Antibody variants against putative gamma-glutamylcyclotransferase PH0828

The target is the archaeal putative gamma-glutamylcyclotransferase PH0828.

Target sequence: MSYKEKSVRIAVYGTLRKGKPLHWYLKGAKFLGEDWIEGYQLYFEYLPYAVKGKGKLKVEVYEVDKETFERINEIEIGTGYRLVEVSTKFGKAFLWEWGSKPRGKRIKSGDFDEIR

Starting antibody Fv, numbered sequentially along its heavy (H:) and light (L:) chains: VH: QVQLVESGGGVVRPGRSLRLSCAASGFSITYISLNWVRQAPGKGLEWVAYIGGVFYDTYYRDSVKGRFTISRDDSKNTLYLQMNSLRTEDTAVYYCAREGFYNPLRGEPVPGMPVWGLGTTVTVSS VL: DIVMTQSPLSLSVTPGEPASISCRSSQSLLFSEGHSFLDWYLQKPGHSPQLLIYLASNRFSGVPDRFSGSGSGTEYTLKISRVEAEDVGVYYCMQGEKKPYTFGQGTKLEIK

Here is the predicted structure of the unmutated complex.
Amino acid sequence: MSYKEKSVRIAVYGTLRKGKPLHWYLKGAKFLGEDWIEGYQLYFEYLPYAVKGKGKLKVEVYEVDKETFERINEIEIGTGYRLVEVSTKFGKAFLWEWGSKPRGKRIKSGDFDEIR
Amino acid sequence: QVQLVESGGGVVRPGRSLRLSCAASGFSITYISLNWVRQAPGKGLEWVAYIGGVFYDTYYRDSVKGRFTISRDDSKNTLYLQMNSLRTEDTAVYYCAREGFYNPLRGEPVPGMPVWGLGTTVTVSS
Amino acid sequence: DIVMTQSPLSLSVTPGEPASISCRSSQSLLFSEGHSFLDWYLQKPGHSPQLLIYLASNRFSGVPDRFSGSGSGTEYTLKISRVEAEDVGVYYCMQGEKKPYTFGQGTKLEIK
Repeated sequence: MSYKEKSVRIAVYGTLRKGKPLHWYLKGAKFLGEDWIEGYQLYFEYLPYAVKGKGKLKVEVYEVDKETFERINEIEIGTGYRLVEVSTKFGKAFLWEWGSKPRGKRIKSGDFDEIR
Repeated sequence: QVQLVESGGGVVRPGRSLRLSCAASGFSITYISLNWVRQAPGKGLEWVAYIGGVFYDTYYRDSVKGRFTISRDDSKNTLYLQMNSLRTEDTAVYYCAREGFYNPLRGEPVPGMPVWGLGTTVTVSS
Repeated sequence: DIVMTQSPLSLSVTPGEPASISCRSSQSLLFSEGHSFLDWYLQKPGHSPQLLIYLASNRFSGVPDRFSGSGSGTEYTLKISRVEAEDVGVYYCMQGEKKPYTFGQGTKLEIK
């Protein structure tokens, strides 16, 4: 299996981030660092919602294996997110943006770490 | 409503082939991981095959490897199971099931298989 | 393959009484931070399986609160605090930690 076939880069902005409720899905993942993505607004009610719009979004970037990626994708798609690709300072990465009208309060900083 | 409906089952002799279909409605299967699970008469549930939603990676139980092929056509919103070289032990009701769901009451994701089809019966007998 | 073993394989319960079903795995299903990919399914007579419990202890949408799941590592339990007539069917545990996914043998629950 080639190096490219063993790992996938993802950018996470919400419940998968360090210290957040779903971070445990990332067991064994390689943390590459933090970045800011332009062109997104962040909202929150019960879940974080990244939607396209003027603003910035704080992300953590990881390399994960295909099994971890599929597990995350299964729950994200099942919830109503949609898979897109974004550019980061670590290269292109997959991100799950919200595919509908967001709910709740805007987080103007774009950083979900504000939410306890 | 969210629904999965299997078809293509029937009665065939050993060594023959069948192709099962699973049509989804109320949601798109694009990016969704899908499974086939079977149940022989009077027996328990047995996982058969999986296809990933993004990379289309496939996995099979050992007893069907090389004989069965799981596939999908996202443009037709349909999952397939091509069953070749059928044996009497393949006799079962075949279910398709999707992985993942959203729990609207708690605002949380649900792993596992929360949506199952109605099943289609395959009988392999001489 | 991870072998899932259920006990008992059959239960006969008086309505209103509790029921308990155990599920043992041949390998730890503990993935990370106390989370296990362990599901419970109910198959009512003549119907498709339905999800009851995911991640060992979380009730799926619409599942009554008389159902609860617990356990970690290699031992898991489904409890029904007060059995009702609609609870009749076959209960399966399933591990989703590692492919091939595997089910327990099933536990048939009947009303006395």

Every structure and binding effect described here is predicted by computation, not measured in a laboratory.

Design 1. What does H:G52A in CDR-H2 do to the starting antibody?

Result: Predicted binding is improved, and this design becomes the running best. The starting antibody cannot be placed reliably on the target, whereas the new alanine rests against target E70. Its methyl group may fill a small gap or steady the loop.

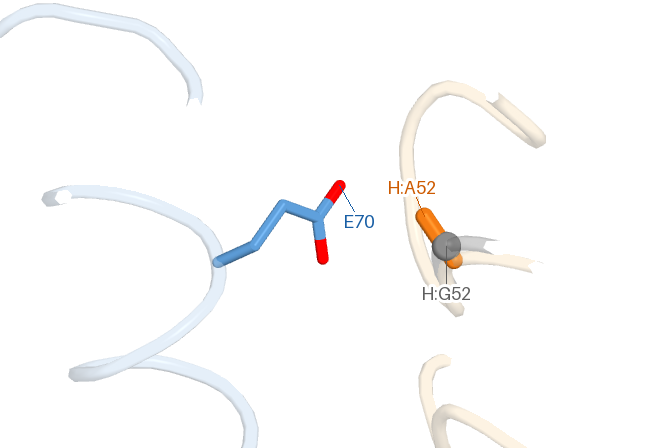
H:G52A beside target E70, with the old side chain gray, the new one orange and target residues blue. Each close-up shows one of several predicted models, with close polar atoms joined by dashes; the description keeps to bonds found in a majority of the models.

Design 2. How does the running best respond to L:H35K in CDR-L1?

Result: Predicted binding is sharply reduced, so histidine stays. The histidine lies against target W24 and hydrogen bonds to it, but with lysine the complex has no dependable arrangement. A flexible, charged chain probably cannot replace a ring beside tryptophan.

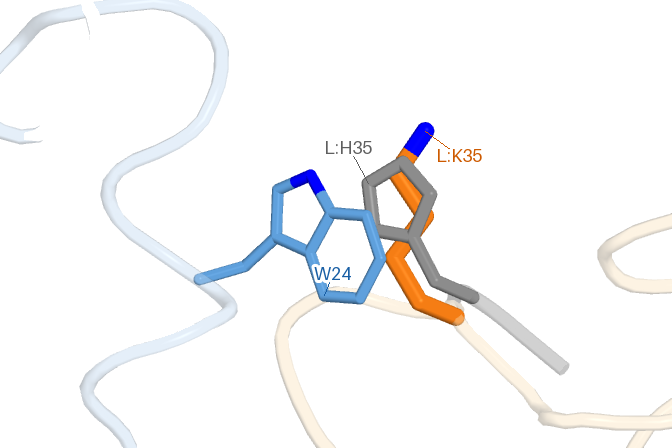
L:H35K beside target W24.

Design 3. What follows from H:P109F in CDR-H3?

Result: The design is predicted to bind more weakly and is set aside. Proline nestles against target L22 and I75, while phenylalanine leaves the antibody's placement uncertain. The loop may need proline's compactness or its restricted backbone.

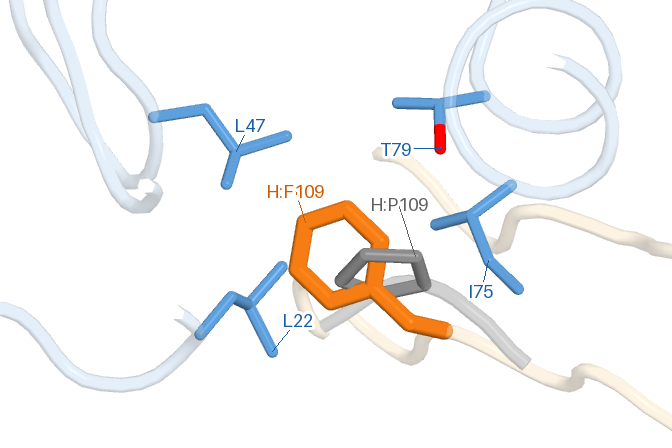
H:P109F with target L22, L47, I75 and T79.

Design 4. What is the effect of H:G53L in CDR-H2?

Result: The modelled interface deteriorates, and glycine is retained. Glycine only grazes target E70, and the leucine variant has no reliable binding mode. There may be too little room for a branched side chain, or the loop may need glycine's backbone freedom.

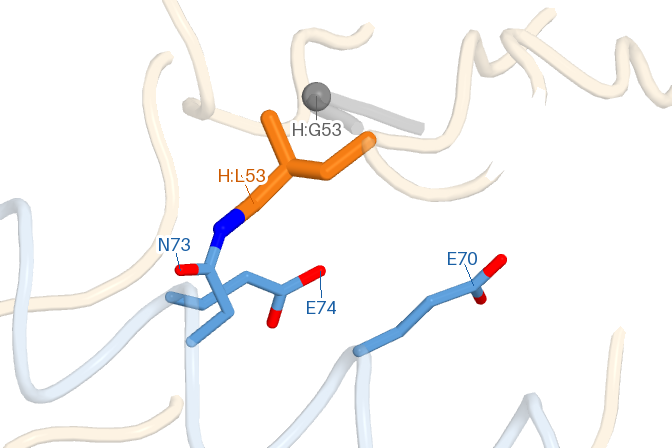
H:G53L near target E70, N73 and E74.

Design 5. How does H:F101G in CDR-H3 fare?

Result: Predicted binding is greatly improved, giving a new running best. Despite its size, phenylalanine only brushes target G78 and T79. Glycine lightly touches both, along with target E74 and I75. Removing the ring plausibly lets the loop settle against this helical stretch.

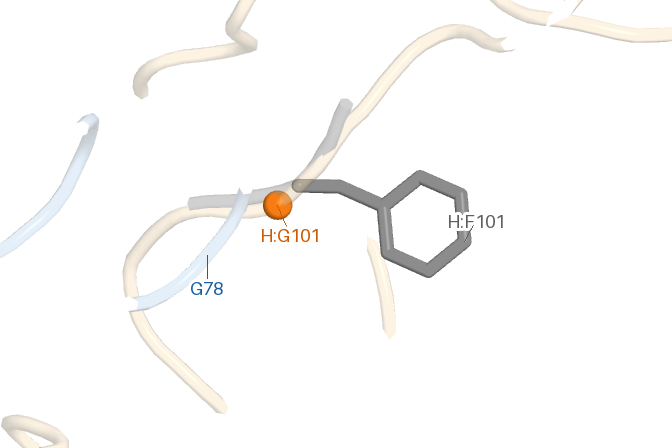
H:F101G beside target G78.

Design 6. What happens with H:A52N in CDR-H2?

Result: Predicted binding is reduced, so alanine remains. Both residues contact target E70, but with asparagine present, H:D57 also comes near that glutamate. Repulsion between the acids could contribute, or the larger, polar side chain may simply fit less well.

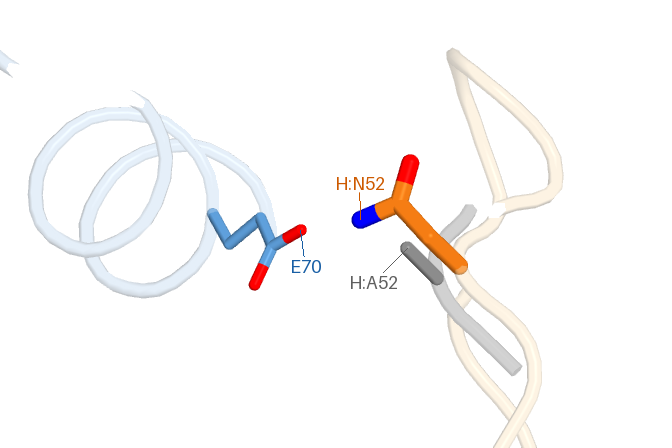
H:A52N beside target E70.

Design 7. What does L:H35V change in CDR-L1?

Result: The variant is predicted to bind more weakly and is dropped. Valine touches target W24, as histidine does, but L:S32 and L:E33 lose their contacts with that tryptophan. This suggests that histidine helps arrange the surrounding loop.

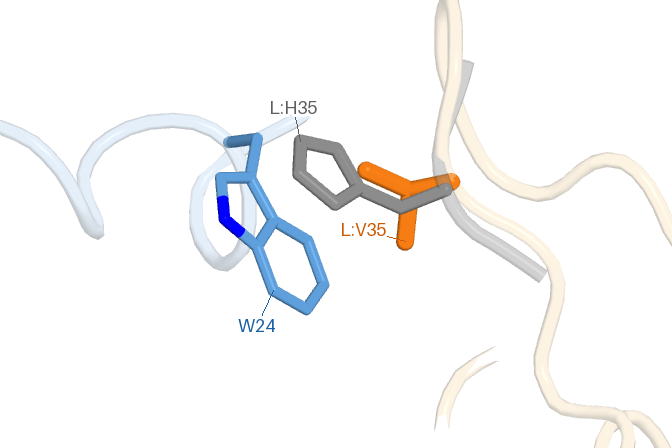
L:H35V beside target W24.

Design 8. How does H:G107R in CDR-H3 compare with the running best?

Result: The modelled interface improves, and the substitution is carried forward. Glycine makes only glancing contact with target L47, whereas arginine lies against target Y46 in the same loop. The benefit probably comes from a long side chain reaching an aromatic surface, since no salt bridge appears.

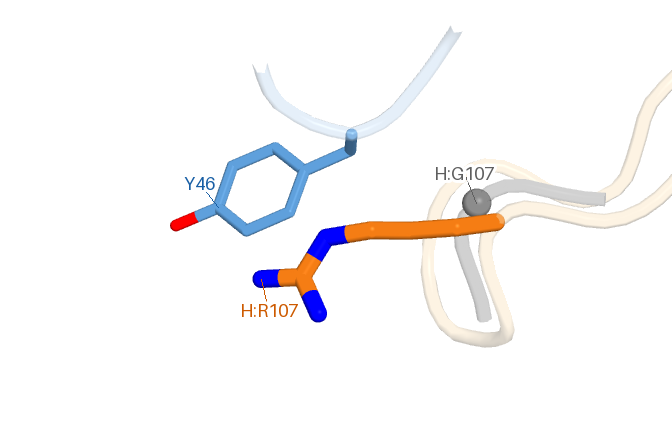
H:G107R beside target Y46.

Design 9. What comes of H:F55E in CDR-H2?

Result: The design is predicted to bind far more weakly, so phenylalanine stays. Its ring sits against target V8, F69 and F94, while glutamate keeps no consistent contact with the target. This hydrophobic patch likely offers a carboxylate nothing in return for leaving water.

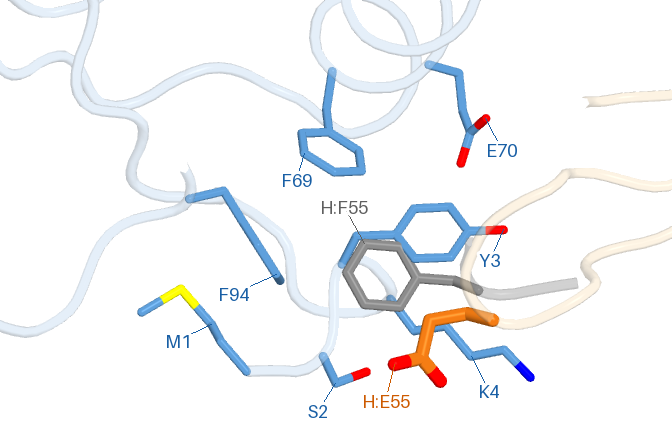
H:F55E with target residues including Y3, F69, E70 and F94.

Design 10. What about H:F55M at the same position?

Result: Predicted binding is essentially unchanged, and the running best keeps phenylalanine. Methionine preserves the contacts with target V8 and F69, trades F94 for K66, and adds a backbone hydrogen bond to target E70. The patch seems to accept a sizeable nonpolar side chain without requiring a ring.

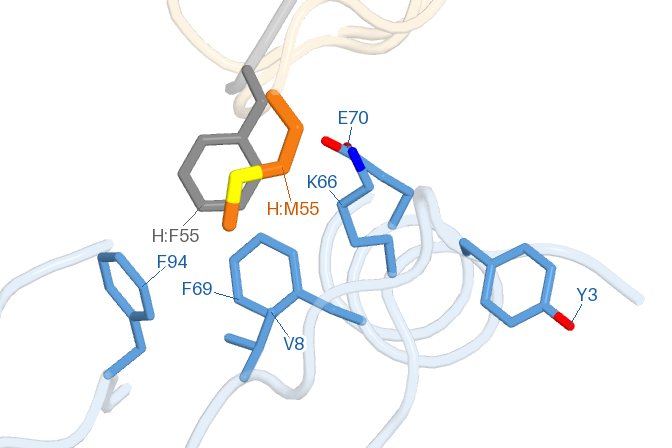
H:F55M with target residues including V8, K66, F69, E70 and F94.

Design 11. What effect does H:E99I have in CDR-H3?

Result: This design is predicted to bind more tightly and becomes the running best. The original glutamate presses against target E74, bringing negative charges together. Isoleucine keeps the contact without the charge, which probably relieves repulsion.

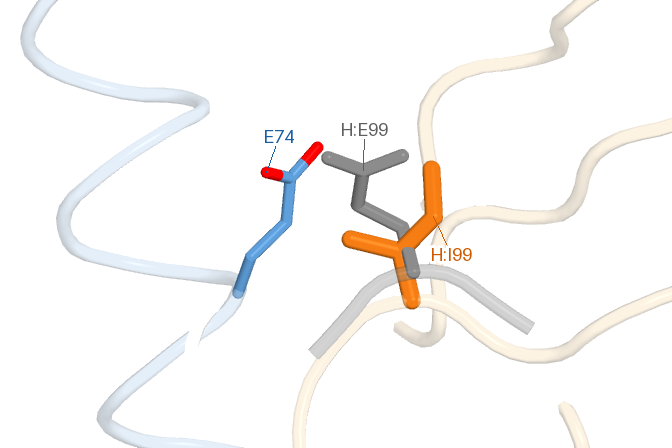
H:E99I beside target E74.

Design 12. How does the antibody respond to H:Y102F in CDR-H3?

Result: Predicted binding is about the same, so tyrosine is kept. Either ring rests against target L47 and T79, suggesting that the hydroxyl contributes little.

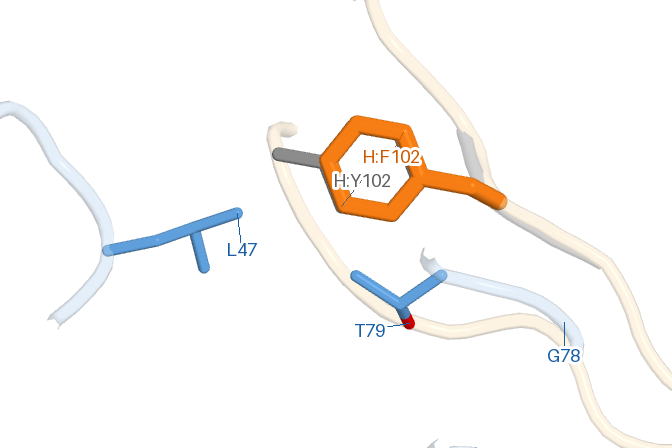
H:Y102F with target L47, G78 and T79.

Design 13. What does H:T30Y do in CDR-H1?

Result: The modelled interface neither improves nor deteriorates appreciably, and threonine remains. Both side chains merely skim target I77, so the added ring apparently finds no useful surface.

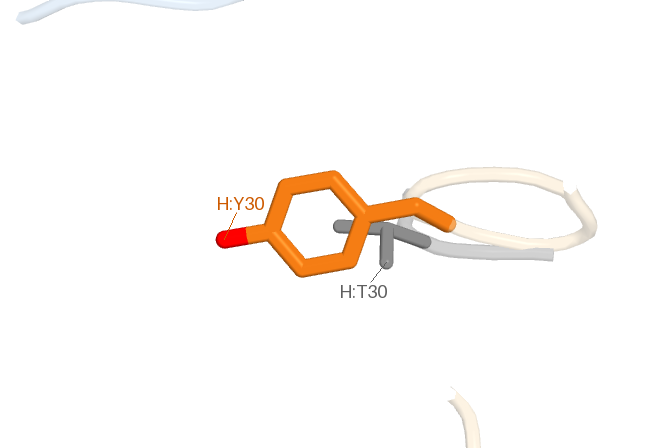
H:T30Y, with no target residue close enough to be drawn.

Design 14. How does H:P109F fare now that CDR-H3 carries H:E99I, H:F101G and H:G107R?

Result: Predicted binding is greatly reduced, and proline is retained. Phenylalanine keeps proline's contacts with target L22 and I75 and also reaches L47 and T79, so the contacts alone do not explain the loss. Together with design 3, this points to a role for proline's size or rigidity in shaping the loop.

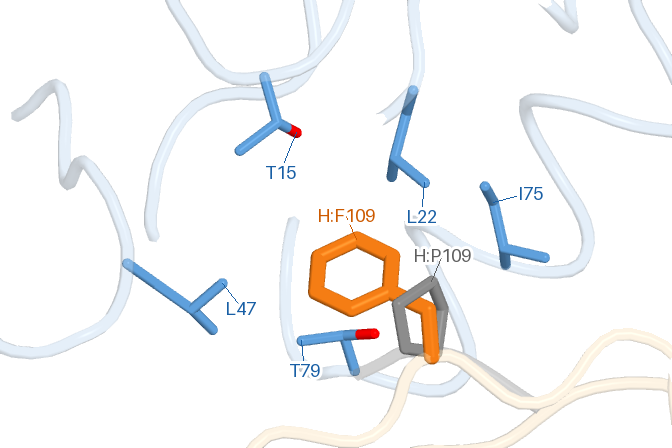
H:P109F with target T15, L22, L47, I75 and T79.

Design 15. What follows from H:Y31D in CDR-H1?

Result: Predicted binding is roughly unchanged, and the substitution is not adopted. Aspartate preserves the backbone hydrogen bond to target N73 and the contact with I77, but loses L83. Meanwhile H:P111 gains contact with target I75, which may offset that loss.

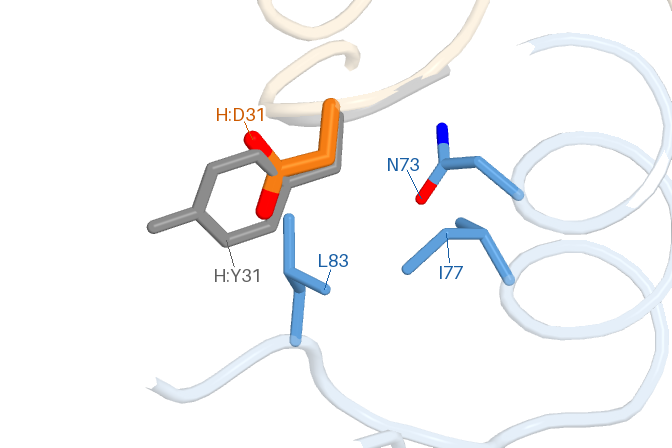
H:Y31D with target N73, I77 and L83.

The overall best is design 11, which combines H:G52A, H:E99I, H:F101G and H:G107R. It has a confidently modelled interface and is predicted to bind far more tightly than the starting antibody.

Its sequence: VH: QVQLVESGGGVVRPGRSLRLSCAASGFSITYISLNWVRQAPGKGLEWVAYIAGVFYDTYYRDSVKGRFTISRDDSKNTLYLQMNSLRTEDTAVYYCARIGGYNPLRREPVPGMPVWGLGTTVTVSS VL: DIVMTQSPLSLSVTPGEPASISCRSSQSLLFSEGHSFLDWYLQKPGHSPQLLIYLASNRFSGVPDRFSGSGSGTEYTLKISRVEAEDVGVYYCMQGEKKPYTFGQGTKLEIK

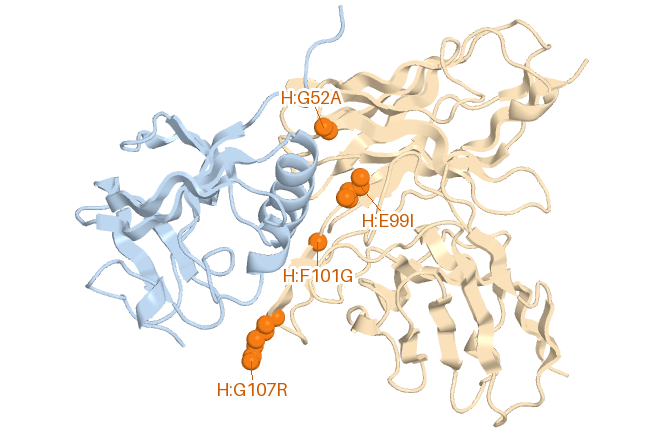
The whole final complex, with the target pale blue, the antibody pale orange and side chains that differ from the start as orange spheres.

Against this target, the predictions favor nonpolar side chains matched in size to each patch. Phenylalanine or methionine at H:55 covers target V8 and F69, with H:V54 alongside. Proline at H:109 meets target L22 and I75, and tyrosine or phenylalanine at H:102 meets L47 and T79. Arginine at H:107 extends the interface to target Y46. On the light chain, histidine is preferred at L:35, where it joins L:F31 and L:F37 around target W24.

Along the target helix bearing E70 and E74, the predictions favor small residues at H:52, H:53 and H:101, and uncharged isoleucine at H:99. In the best model, H:S33 and H:Y50 hydrogen bond to target E74, L:K99 forms a salt bridge with target E70, and H:D57 forms another with target K66 despite lying near E70. No substitution tests these polar partners directly. H:30 and H:31 tolerate the substitutions tried.

The predictions argue against glutamate at H:55 or H:99, lysine or valine at L:35, asparagine at H:52, and bulky side chains at H:53, H:101 or H:109.